The surface covered by the binder was a largely hydrophobic patch of helices and loops, bordered by basic side chains, on an HTH luxR-type domain-containing protein from Alphaproteobacteria. All structures were computed rather than measured, and each outcome rests on a model's assessment of the predicted interface.

Target sequence: MAINQLIPNFDTEMQILNELSPTGWIIGFNLTVYKGAEHLQTTYPESWRTIYETKNYFFGDPIALWSMTRTGAVRWSEVKFPDLLGVLKQARHFKLNYGMALARKLNKKRSFLTLSRSDREFTDAEIMMVDAKFKIWTELVLHEADLTDGELEVLRALRDGYGQADIAEHLSIAESTVKQRAISATKKLGSNNRTQAVATAITRKLI

Starting minibinder of 74 residues: SPEMDKIEKEFLKKVKDFVKGYKGSENALIMKAELLAEILDAESEKEADLKVVVYYKLLKNYKKEVKEEEEAAQ

Here is the predicted structure of the unmutated complex.
Amino acid sequence: MAINQLIPNFDTEMQILNELSPTGWIIGFNLTVYKGAEHLQTTYPESWRTIYETKNYFFGDPIALWSMTRTGAVRWSEVKFPDLLGVLKQARHFKLNYGMALARKLNKKRSFLTLSRSDREFTDAEIMMVDAKFKIWTELVLHEADLTDGELEVLRALRDGYGQADIAEHLSIAESTVKQRAISATKKLGSNNRTQAVATAITRKLI
Amino acid sequence: SPEMDKIEKEFLKKVKDFVKGYKGSENALIMKAELLAEILDAESEKEADLKVVVYYKLLKNYKKEVKEEEEAAQ
């Protein structure tokens, strides 16, 4: 299944990354050393990627090592691993001056995202927003979106065309509970609205 | 701790054995990939950090040896 079928609004989400990180980003899911990562995508310049590959920088890249050993988010400037091969030093010649790295481990599968920009450090708000998105993306791509039975029941009723009051009556719950479950399911499915959440749930065979 | 000292000693021995078996640039990537796979598979952050320290010592020594080989070949 292609990543744009796994992550709703994929093109829009990647455009958000483009705007935050004009000098480039890379994302990968379920990293192994020998097979690499699933759904690997990058906007880093081809000239940088060529040098990175020909110099084998992966084996001495402190950001890569951080993403293999840590979880959460960090600014490149806050990574404590030494830059012995000068990977980050060389990156500055390609305007990759500032960055963040994110890593998540979900069901023993490691996924990573790095963003870069030339002009300033990322703010805490920007890091928190990207980390929240990356959490949802890893859960969707790795098929670990944890919808409750109550959330699935509400999505099925919405699929079948029932309004909020009718759903509440059928399920013997408050209308406010129906609304909360629809909002929670929509967020877990990375969707803009409940109609898109229903479509995503059908596409992924969750309902 | 004695358990962490054992892990470090065993990893150091593995690294020394790899260096003896993989002299030259051609096999170095296989060795680094194997060591990074062990770092990726570490059961704790502390175990990973110990292996990273040894890995960085290897990188320092290997970088020096490759440079010396390149200079001798010129």

The binder's second helix lay against target V33, Y34, F58, F59 and M68. Its third helix ran from target R70, past L65 and F81, to the loop around L84. Each variant was built on the running best, initially the starting design, and ranked against it.

Variant 1 combined E34M and L36A in the second helix. Binder E34 only grazed target Y34, whereas L36 sat against target F58, F59 and M68. With these mutations engineered in, the target was predicted to find the binder a far looser partner, and both were dropped. The model could not place this variant with confidence. Shortening leucine may have left a hydrophobic cavity, but the pair did not separate the two effects.

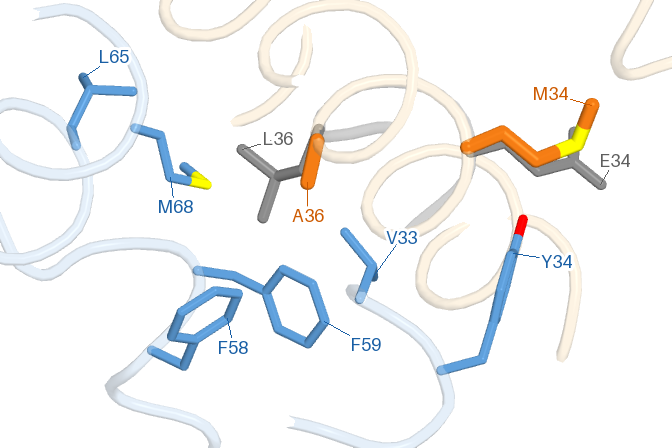
L36A and E34M, with old side chains in gray, new ones in orange and target residues, including Y34, F58, F59 and M68, in blue. The close-ups each come from a single predicted structure, whose polar contacts are dashed; only those that persist from model to model count as bonds in the text.

Variant 2 carried E45H in the third helix, where the glutamate lay against target R70 and formed a salt bridge with it. The predicted change in binding was a decrease, so E45 stayed. Histidine still touched R70, and binder L36 gained contact with target V33, but a mostly neutral ring probably could not replace the charge pairing.

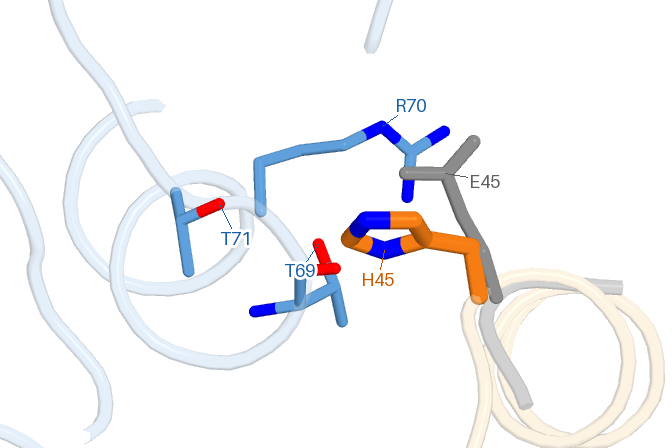
E45H beside target T69, R70 and T71.

Variant 3 introduced L59Y at a third-helix position that rested on target L84. With tyrosine in place, modelled binding was weaker than for the running best, and leucine was retained. The ring reached target F59, L84 and L85. Elsewhere, the backbone of binder A42 gained a hydrogen bond to target K105, while binder E45 lost its packing against target R70. The bulkier residue may have shifted the helix at a cost that its added contacts did not repay.

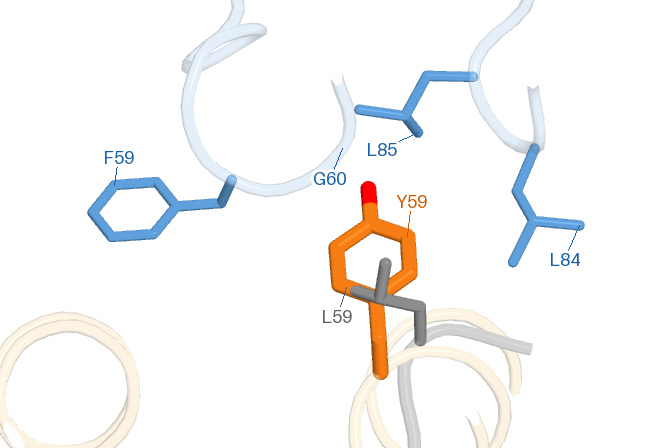
L59Y among target F59, G60, L84 and L85.

Variant 4 paired Y55T with K60R in the third helix. Binder Y55 hydrogen-bonded to the backbone of target F59, and K60 leaned on target L84. The pair made the binder a much looser partner in the prediction and was set aside. No reliable arrangement of the complex emerged. Threonine was probably too short to reach the same backbone, although the arginine could also have contributed.

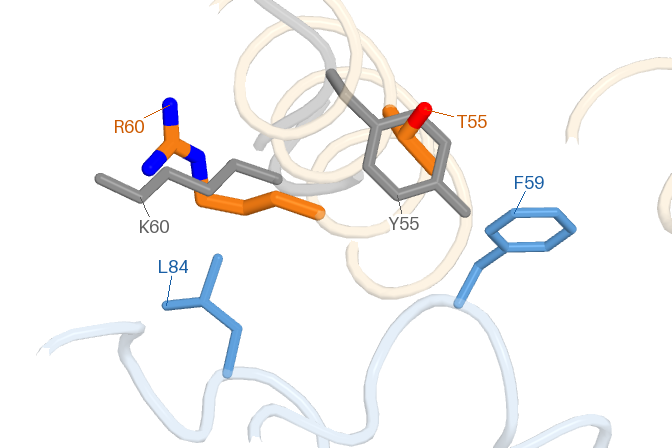
Y55T and K60R with target F59 and L84.

Variant 5 joined E34M, at the binder's glancing contact with target Y34, to L59M, at its contact with target L84. The computed change in binding was essentially none, and the running best stood. Binder M34 brushed target Y34, M59 brushed target F59 and L84, and binder L29 lost contact with target N56. Tolerance of E34M here suggested that L36A was the likelier cause of the loss in variant 1.

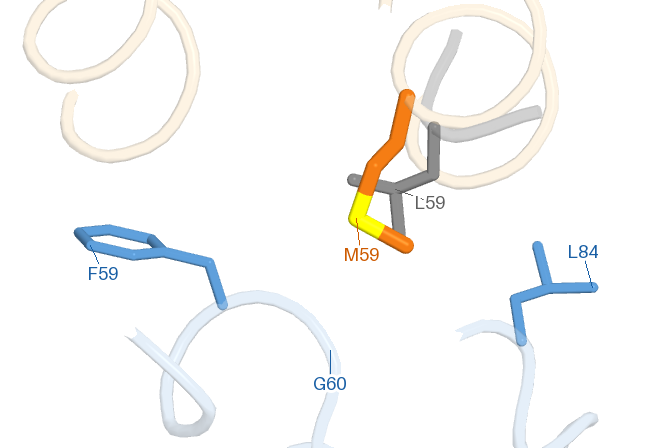
L59M near target F59, G60 and L84.

Variant 6 placed A37V in the second helix, where alanine touched target V33. With valine present, predicted binding was stronger, and this variant became the running best. Valine met both V33 and Y34 of the target, and binder K63 gained contact with target L85. The extra methyl groups plausibly improved the fit against the hydrophobic loop, at least in this sequence.

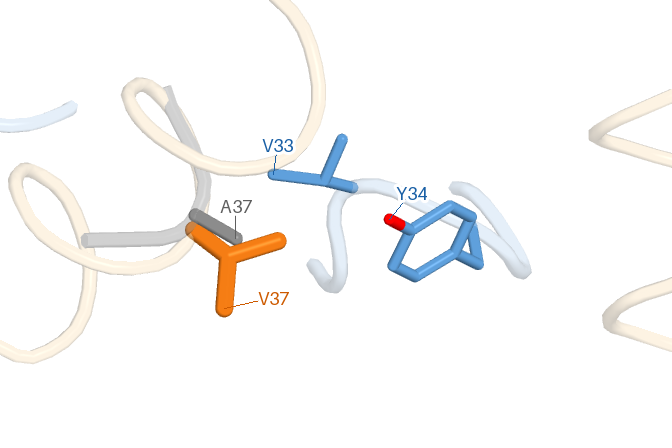
A37V next to target V33 and Y34.

Variant 7 tested K63L in the third helix. The lysine hydrogen-bonded to the backbone of target L84 and lay along L85. The target was expected to find this binder a looser partner, so K63 was kept. Leucine touched both target leucines, but its side chain could not donate a hydrogen bond, a likely source of the loss. Packing also shifted: binder V15 and F18 met target F59 as K32 and Y55 lost their packing on it, binder L59 met target L84, and binder L36 left target F58.

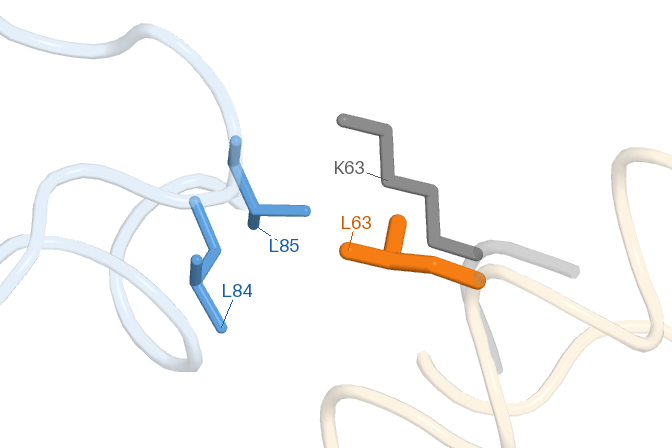
K63L alongside target L84 and L85.

Variant 8 carried K32L in the second helix, where lysine lay against target F59. The predicted change in binding was a large increase, and K32L joined A37V in the running best. Leucine kept the F59 contact, while binder L59 gained packing on target L84 and L85 and binder Y62 formed a hydrogen bond to target N56. A nonpolar side chain probably covered the phenyl ring without the cost of partly burying a charge, and may have let the third helix settle.

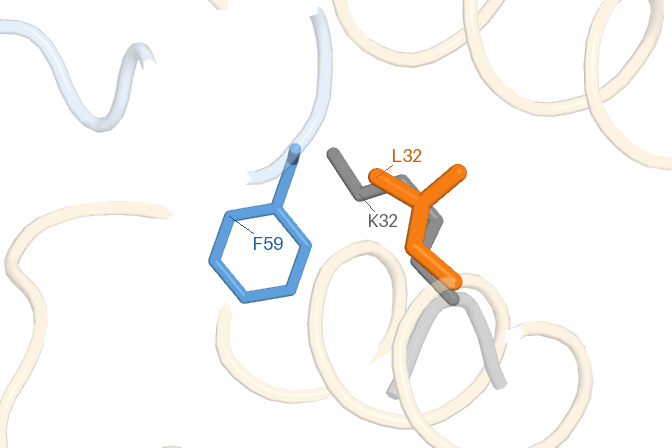
K32L with target F59.

Variant 9 introduced L59I, replacing a leucine that now contacted target G60, L84 and L85. With isoleucine in place, modelled binding was far weaker than for the running best, and the mutation was discarded. Isoleucine only skimmed target F59 and L85. Binder L29 and L32 lost target F59 and L36 lost target F58, while first-helix M4 and I7 met target K35 and E8 met target Y34. Branching close to the backbone may have fitted poorly enough to reorient the binder.

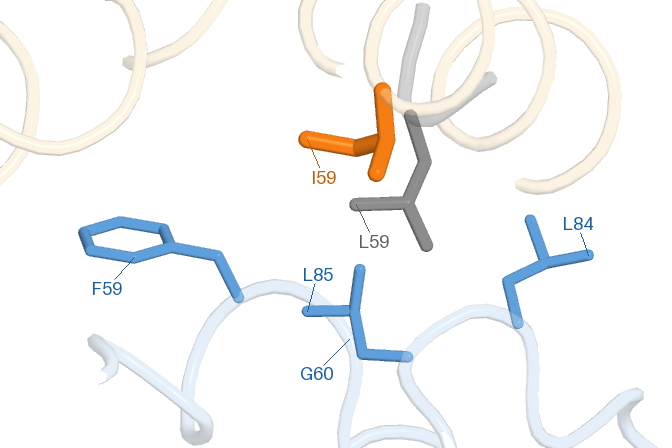
L59I with target F59, G60, L84 and L85.

Variant 10 made the mutation Y22V in the loop after the binder's first helix, where tyrosine had been modelled against target N56 and F59. The binder was predicted to remain about as tight a partner, and Y22 stayed. Valine had no consistent contact with the target, which suggested that the tyrosine's contacts contributed little.

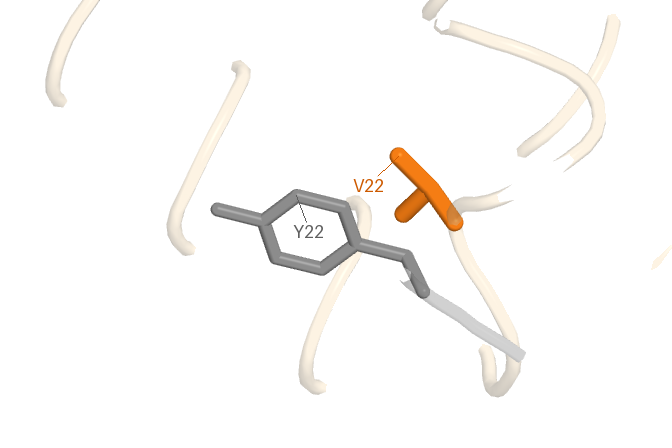
Y22V, with the old binder laid onto the new pose and no target residue close enough to draw.

Variant 11 carried F18Y in the first helix, where phenylalanine had been modelled against target V33, Y34, F58 and F59. No appreciable change in binding was computed, and the mutation was not adopted. Tyrosine made no persistent target contact, so the apparent packing at this position was probably dispensable.

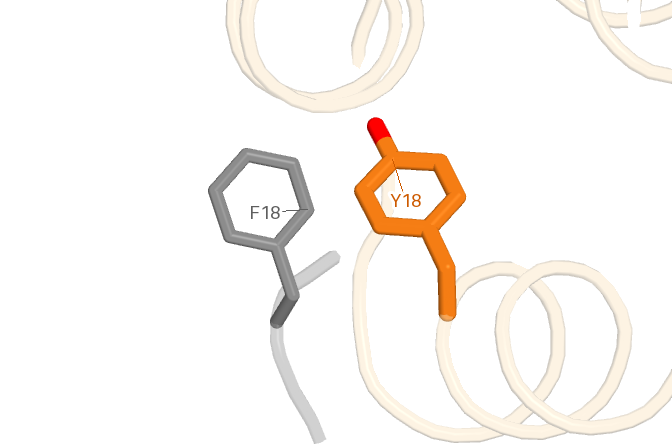
F18Y, with the old binder superimposed on the new pose and no target residue within drawing range.

Variant 12 combined M4V and F18K in the first helix. Binder M4 had no stable target contact, while F18 had been placed against target V33, Y34, F58 and F59. With both mutations present, predicted binding was stronger than for the running best, and both were carried forward. Neither new residue engaged the target consistently. The contacts did not explain the gain, and it could not be assigned to either mutation alone.

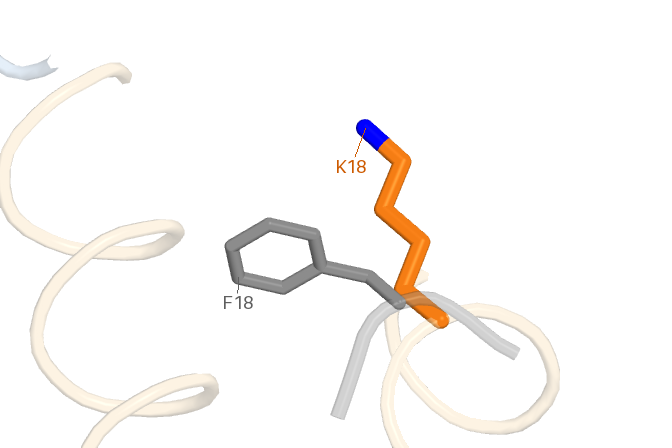
F18K, with the old binder overlaid on the new pose and no target residue near enough to show.

Variant 13 put A33R in the second helix, where alanine touched target Y34 and F59. The target was predicted to find it an essentially unchanged partner, so alanine remained. Arginine kept both contacts and added target V33. Any benefit from its long aliphatic stem may have been offset by bringing a charge near a nonpolar surface.

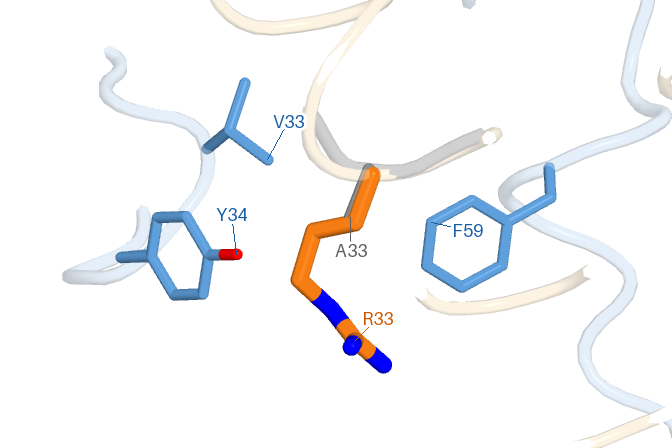
A33R beside target V33, Y34 and F59.

Variant 14 paired L32W with L36F. Binder L32 rested on target F59, and L36 on target V33, F58, F59 and M68. The modelled change in binding was a large decrease, and both leucines were kept. The aromatic replacements touched the same residues, while binder I39 gained target M68 and binder Y55 gained target L65. These contacts did not account for the loss, though one or both rings may have been too bulky for a close fit.

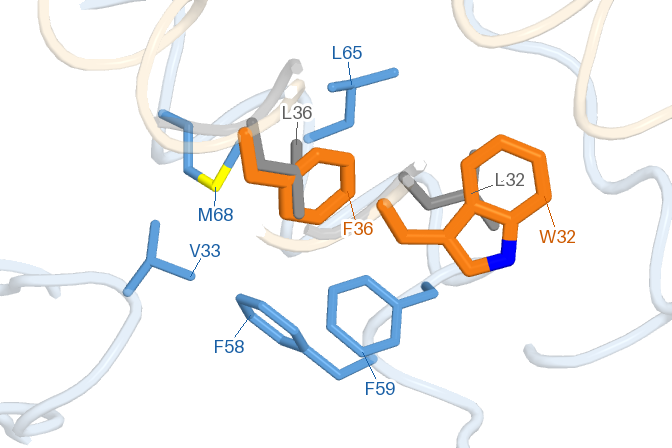
L32W and L36F among target V33, F58, F59, L65 and M68.

Variant 15 introduced I39T in the second helix, where isoleucine made only marginal contact with target M68 and T69. With threonine in place, expected binding was about the same as for the running best, which was retained. Threonine touched the same residues just as lightly, consistent with a peripheral position that tolerated a smaller, more polar side chain.

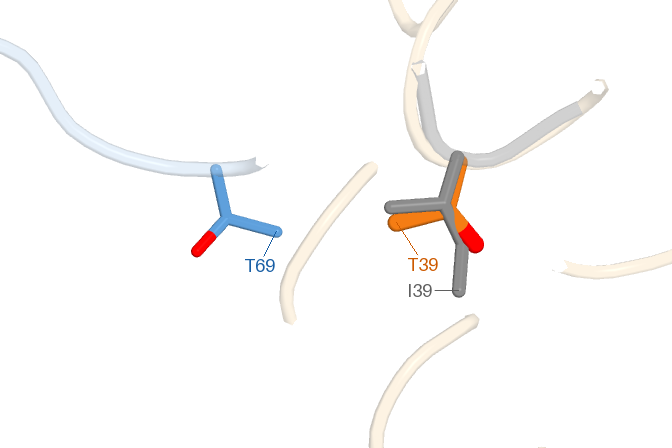
I39T near target T69.

Variant 16 carried V37A, restoring alanine where valine contacted target V33 and Y34. The binder was predicted to be about as tight a partner as before, and valine stayed. Alanine kept only the V33 contact. The advantage of valine in variant 6 therefore seemed to depend on the surrounding sequence, perhaps mattering less once the later mutations were present.

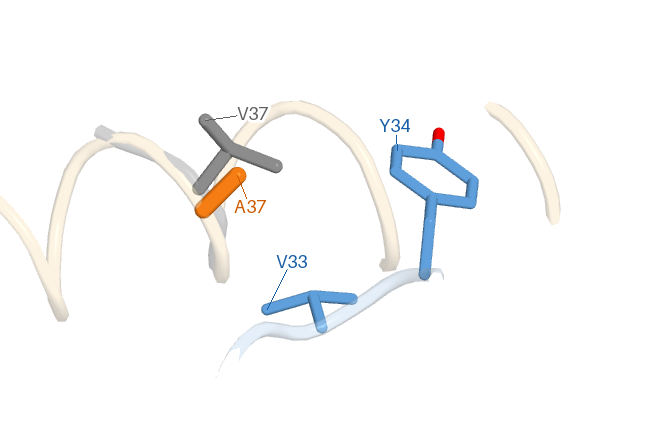
V37A with target V33 and Y34.

The best design of the series was variant 12, which carried M4V, F18K, K32L and A37V. Its interface was modelled with confidence, and its predicted binding was far stronger than that of the starting design.

Final sequence: SPEVDKIEKEFLKKVKDKVKGYKGSENALIMLAELLVEILDAESEKEADLKVVVYYKLLKNYKKEVKEEEEAAQ

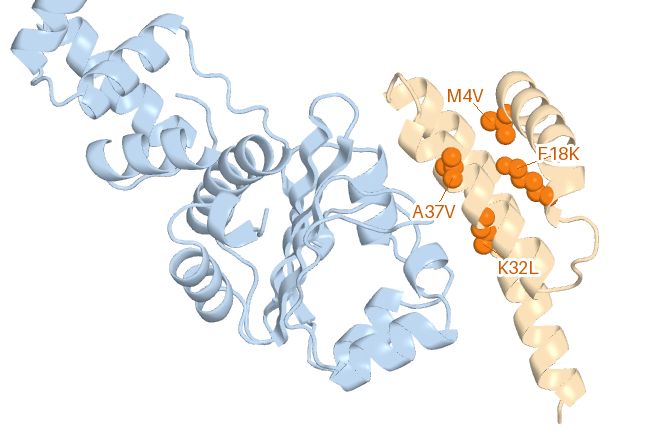
The whole final complex, with the target in pale blue, the binder in pale orange and the side chains that differ from the start as orange spheres.

Overall, the predictions favored medium-sized aliphatic side chains against the target's aromatic patch: leucine at binder position 32 on target F59, and leucine at 36 among target V33, F58, F59 and M68. Valine at 37 suited target V33 and Y34, although alanine sufficed in the final sequence. At binder position 59, facing target L84 and L85, they preferred leucine to tyrosine and especially to isoleucine, while methionine was tolerated in a paired change. Binder L29, L40, A48, V52 and Y56 extended the packed surface but were not varied.

Around this core, the predictions favored specific polar partners: glutamate at 45 for target R70, accompanied by the untested D49, and lysine at 63 for the backbone of target L84. Binder Y55, Y56 and Y62 supplied further modelled hydrogen bonds, though none was tested alone. Positions 18, 22, 33, 34 and 39 accepted the substitutions tried, at least in some combination. The predictions argued against lysine at 32, against removing the salt bridge at 45 or the hydrogen bond at 63, and against the paired changes that shortened L36 or Y55 or put aromatic rings at both 32 and 36.